Student: The target is the Streptomyces tetracenomycin polyketide synthesis protein TcmI: MMNMRSMVTVSKMDHNSIPEVSKLFTEFDSTEIPNLIGLCRRQLFVHDDVQIHLYDFAEQADQSALAKVKGDPRMARLSMDLKPFVAPYDPETWNSPADSAAFCFYDWQDEPIENAGRTDTTVTVTRMDQASIPAVTSIFRESDSTESPRSMGTRRRQLFAYRDLCIHIQDHDGSDGADIAQKAASDIWFGKVVRDLPELADQKPTTDGHASRFYGWVAP

The starting binder is a nanobody: QVQLQESGGGLVQAGGSLRLSCTTSGRLSDNIVLSWFRQAPGEEREFVGAISRSGDLTDYADSVKGRFTISRDNAKNTFYLQMNSLKTEDTAVYYCAAIPVDIFFPGFPYVYWGQGTQVTVSS

How does it sit on the target?

Tutor: All structures and binding outcomes here are computational estimates, not measurements. Numbering is sequential along each chain, without an antibody scheme.

The binder's CDR3 lays Ile103, Phe104, Phe105, Pro106 and Phe108 against largely nonpolar parts of the target's helices, strands and loops. Binder Val33, Leu57 and several framework residues meet the target's Gly71 to Met80 stretch, where binder Asp59 forms a salt bridge with Arg77. This design is our first reference.

Student: The first variant combines Ile32Tyr in CDR1 with Tyr110Lys in CDR3. Neither original residue keeps a contact with the target. Does the pair improve recognition?

Tutor: No, predicted recognition is about the same, and the reference stays. Neither new side chain settles against the target, which may explain the indifference.

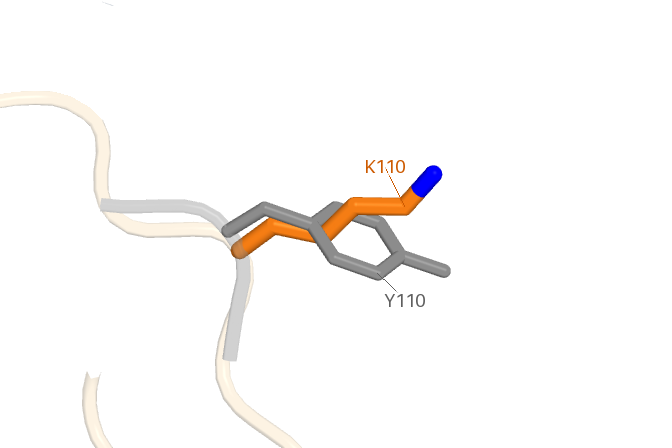
Tyr110Lys, with the old side chain gray and the new one orange; target residues, blue in close-ups, are too distant to appear here. In every panel, a dashed line is a polar contact in that particular model; the description keeps to bonds found in a majority of the models.

Student: Take Val33Leu in CDR1 with Phe105Met and Phe108Met. On the target, Val33 touches Gly71, Pro73 and Ala76; Phe105 touches Met7, Thr9, Pro97 and Ala101; and Phe108 touches Ser11, Val86, Ala87, Pro88 and Trp94. Should these swaps enhance or reduce affinity?

Tutor: They are expected to reduce it greatly, and no reliable binding arrangement emerges. Flexible methionines may replace flat rings poorly, or leucine may crowd the helix, but the effects cannot be separated.

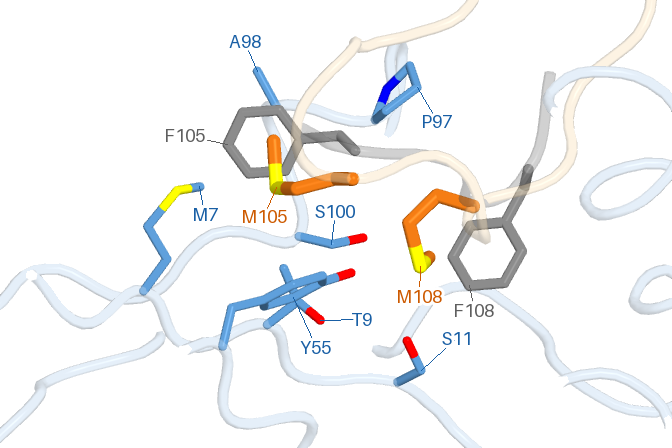
Phe108Met and Phe105Met, with target residues including Met7, Thr9, Ser11 and Pro97.

Student: Suppose Ile32Tyr, away from the contacts, accompanies Phe105Arg, replacing the ring beside target Met7 and Pro97. Does that weaken or strengthen the grip?

Tutor: It strengthens the predicted grip, and both swaps enter the reference. Arg105 still meets target Met7 and Pro97 and adds Tyr55, while binder Pro106 gains target Phe25 and Ser79. Arginine's long stem may preserve packing while its tip suits a partly polar site, though neither swap is tested alone.

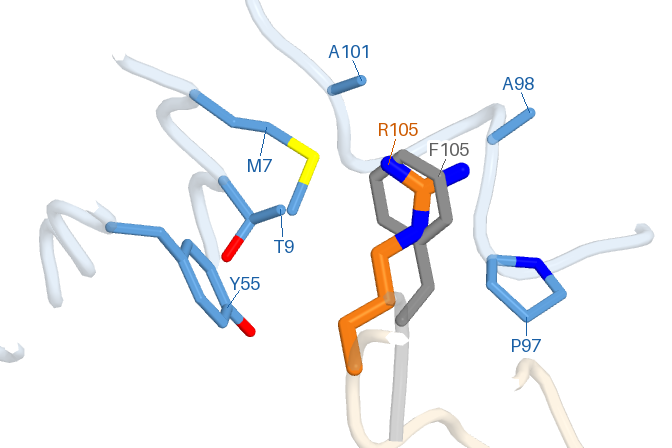
Phe105Arg, with target Met7, Thr9, Tyr55, Pro97, Ala98 and Ala101.

Student: Leu57 in CDR2 rests on target Asp72 and Pro73. Does Leu57Glu improve recognition?

Tutor: No, predicted recognition worsens sharply, and the binder's placement becomes uncertain. Glutamate probably sacrifices nonpolar packing while bringing a negative charge close to that of target Asp72.

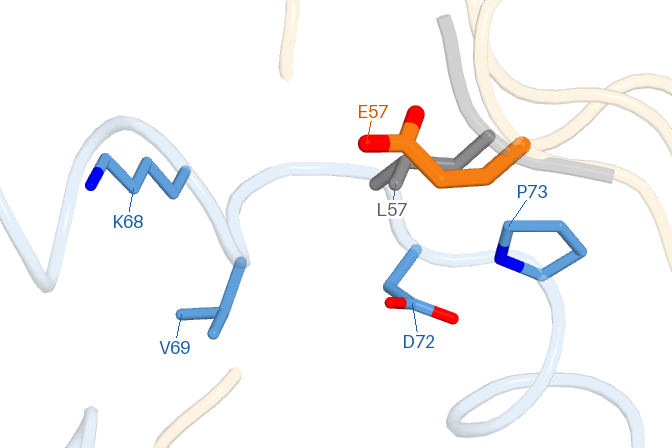
Leu57Glu, with target Lys68, Val69, Asp72 and Pro73.

Student: Binder Phe108 lies against target loop residues Val86, Ala87, Pro88 and Trp94. Is Phe108Val expected to enhance or reduce affinity?

Tutor: It is expected to reduce it greatly. Valine retains only target Pro88 and Trp94, and binder Arg105 and Pro106 lose contacts too. A small branched side chain apparently cannot span the surface the ring covers.

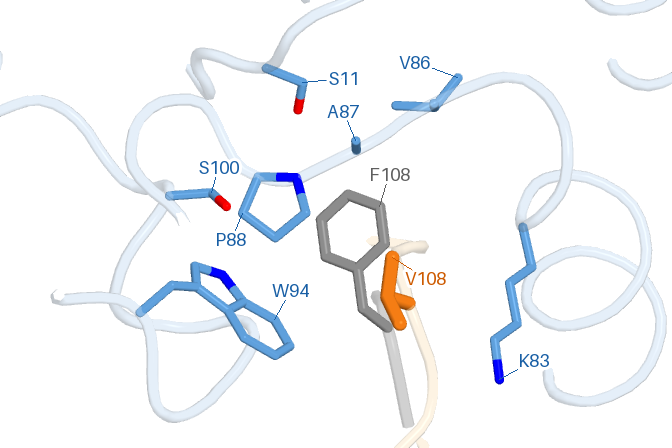
Phe108Val, with target residues including Val86, Ala87, Pro88 and Trp94.

Student: Back at the leucine touching target Asp72 and Pro73, does Leu57Ile weaken or strengthen the grip?

Tutor: It weakens the modelled grip. Isoleucine touches the same residues, so the contacts offer no explanation. Branching nearer the backbone may fit less comfortably, suggesting that shape matters here as well as nonpolar character.

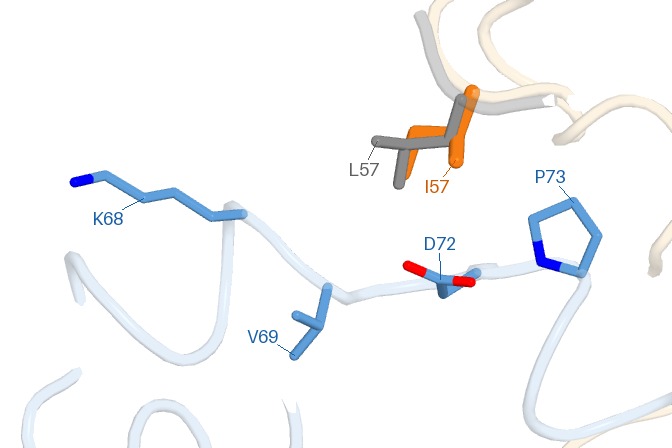
Leu57Ile, with target Lys68, Val69, Asp72 and Pro73.

Student: Binder Pro106 nestles against target helix residues Phe25, Leu78, Ser79 and Leu82. Does Pro106Leu improve recognition?

Tutor: No, computed recognition is far worse. Leucine keeps target Phe25 and Leu82 and makes a backbone hydrogen bond to Tyr55, but loses Leu78 and Ser79. Binder Pro109 also loses its hydrogen bond to target Lys83. Proline's rigidity probably helps shape CDR3.

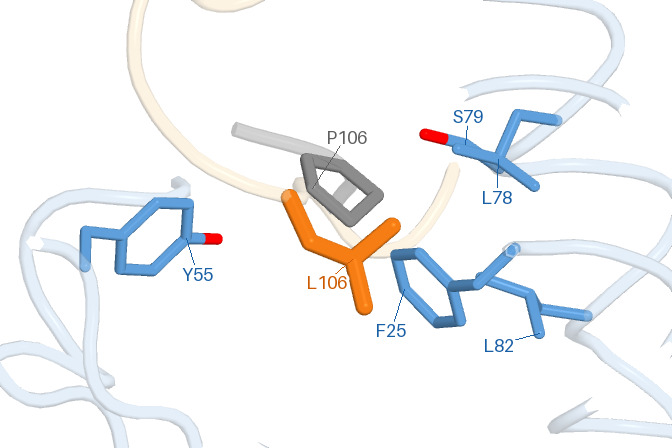
Pro106Leu, with target Phe25, Tyr55, Leu78, Ser79 and Leu82.

Student: Binder Tyr110 has no lasting partner on the target. Should Tyr110His enhance or reduce affinity?

Tutor: It is expected to enhance it, and His110 joins the reference. Histidine has no lasting partner either, though binder Ile103 now reaches target Lys70. An indirect effect on the loop is possible, but the contacts leave the cause unclear.

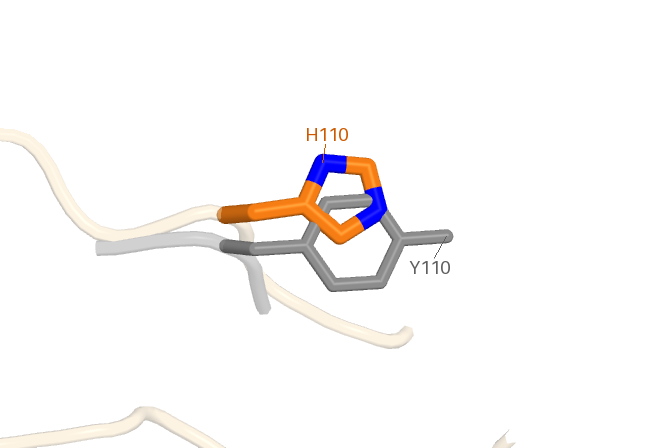
Tyr110His, with no target residue near enough to draw.

Student: In CDR1, Ser29 makes no regular contact, while Asp30 forms a salt bridge with target Lys70. Do Ser29Asn and Asp30Ser together weaken or strengthen the grip?

Tutor: Neither; the predicted grip is essentially unchanged, so the reference stands. Asn29 stays free and Ser30 only grazes target Lys70. The bridge seems dispensable, perhaps because water competes for those charges.

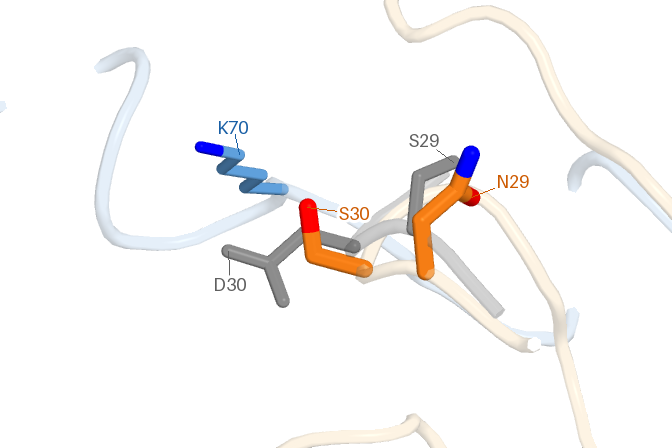
Asp30Ser and Ser29Asn, with target Lys70.

Student: Does Ser29Asn alone, at that unengaged position, improve recognition?

Tutor: No, predicted recognition is essentially unaffected. One small polar residue replaces another without engaging the target, and the swap is not kept.

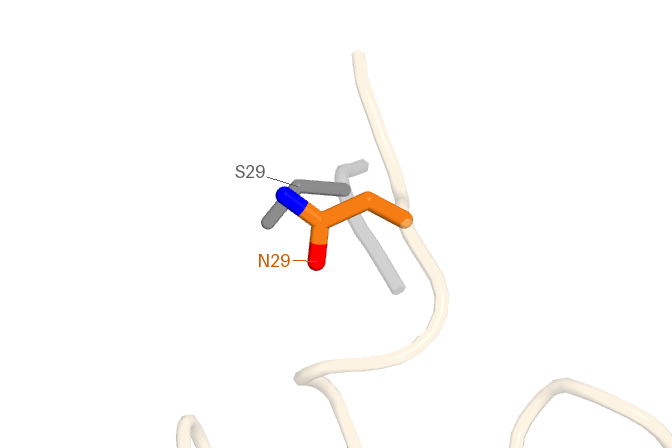
Ser29Asn, with no target residue close enough to show.

Student: Leu28 in CDR1 also lacks a consistent contact. Is Leu28Ile expected to enhance or reduce affinity?

Tutor: It is expected to do neither, leaving the reference as it is. Isoleucine also stays off the interface, where its different branching presumably matters little.

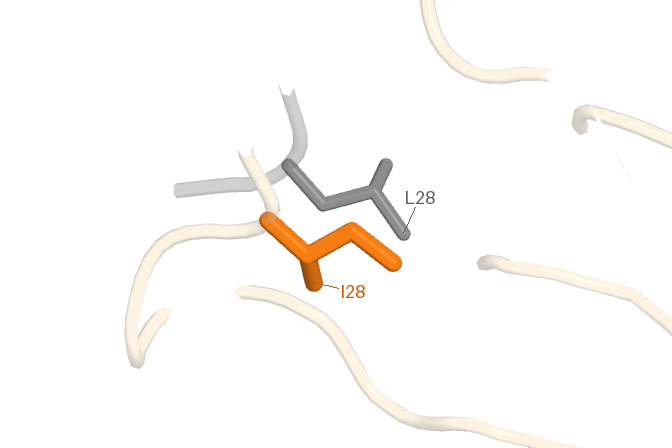
Leu28Ile, with no target residue within drawing range.

Student: Arg53 in CDR2 has no stable hold on the target. Does Arg53Trp weaken or strengthen the grip?

Tutor: Neither; the modelled grip is about the same, and arginine stays. Tryptophan finds no stable partner, and a large ring probably offers little without a surface to cover.

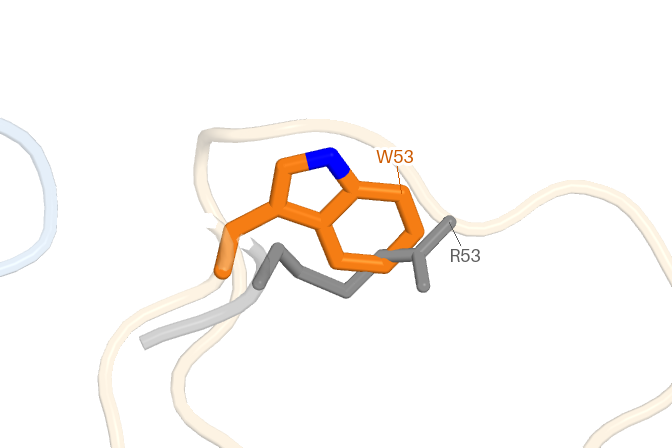
Arg53Trp, with no target residue near enough to appear.

Student: Now combine Leu28Ile, Asp30Ser and, in CDR3, Pro100Lys. Of the original residues, only Asp30 consistently engages the target, at Lys70. Does this variant improve recognition?

Tutor: Yes, predicted recognition improves, and it becomes the reference. None of the new residues holds a target contact. Elsewhere, binder Tyr60 gains a backbone hydrogen bond to target Arg77, Val101 reaches target Ser79, and Phe104 trades target Leu66 for Met7, while some CDR2 contacts disappear. The binder may settle differently. Pro100Lys is the new ingredient, but it is not tested alone, so the gain belongs to the combination.

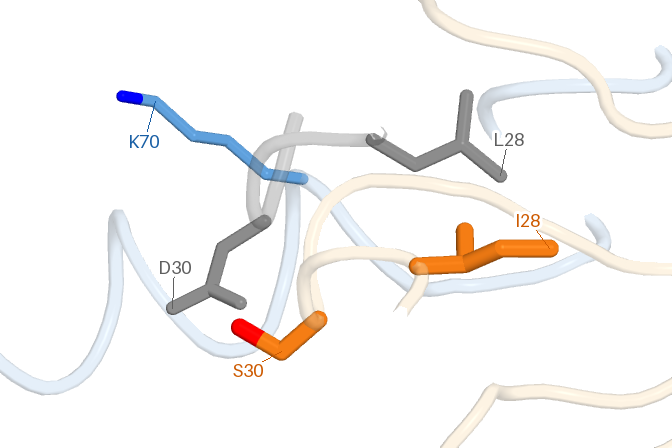
Asp30Ser and Leu28Ile, with target Lys70.

Student: Consider Asp59Asn, Val101Ser and Phe108Trp. Asp59 touches target Pro73 and pairs with Arg77, Val101 meets target Ala76 and Ser79, and Phe108 covers the patch around target Pro88 and Trp94. Should affinity rise or fall?

Tutor: It is expected to fall steeply, with no dependable placement of the binder. Removing the charge, making a packing residue polar and enlarging the ring could each contribute.

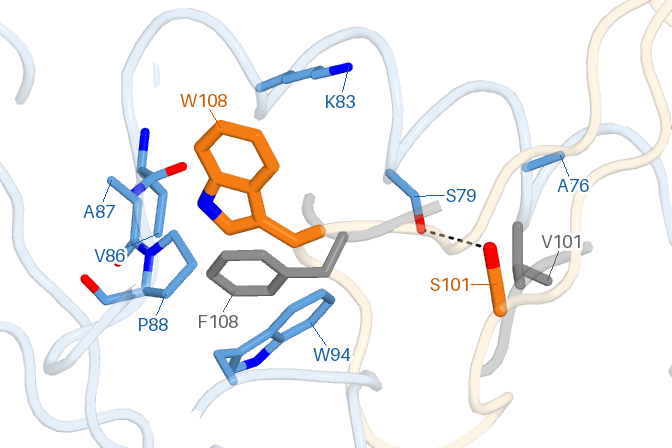
Phe108Trp and Val101Ser, with target residues including Ala76, Ser79, Pro88 and Trp94.

Student: Which design comes out best overall?

Tutor: The one carrying Leu28Ile, Asp30Ser, Ile32Tyr, Pro100Lys, Phe105Arg and Tyr110His, which is predicted to be far better than the start: QVQLQESGGGLVQAGGSLRLSCTTSGRISSNYVLSWFRQAPGEEREFVGAISRSGDLTDYADSVKGRFTISRDNAKNTFYLQMNSLKTEDTAVYYCAAIKVDIFRPGFPHVYWGQGTQVTVSS

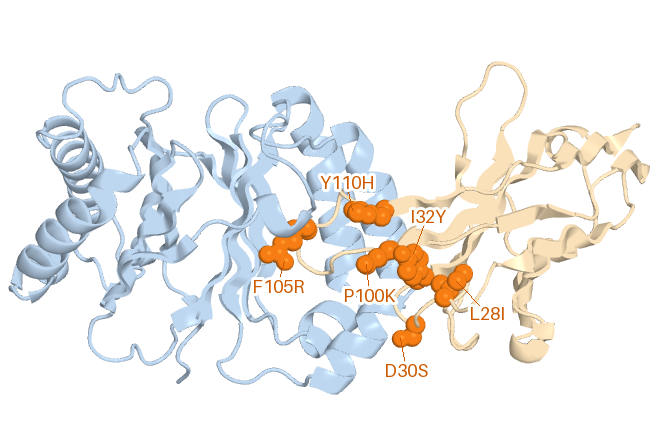
The final complex, with the target pale blue, the binder pale orange and side chains that differ from the start as orange spheres.

Student: What does this target want from a binder?

Tutor: The predictions favor a mostly nonpolar, closely fitted CDR3. Single swaps support rigid Pro106 against target Phe25, Leu78 and Leu82, and aromatic Phe108 across the target's Val86 to Pro88 loop and Trp94. Binder Ile103 and Phe104 add packing, and Gly107 hydrogen-bonds to target Ser79, though these are never varied. Binder position 105 accommodates arginine.

Along the target's Asp72 to Met80 stretch, they favor leucine at binder position 57. The best design also retains Val33 and Val101 beside target Ala76, acidic Asp59 opposite target Arg77, and nonpolar side chains around target Met80.

They disfavor glutamate or isoleucine at binder position 57, leucine at 106 and valine at 108. Swaps outside the contacts are often neutral, but some, such as Tyr110His, improve predicted binding, so the CDR3 positions flanking the interface deserve attention too.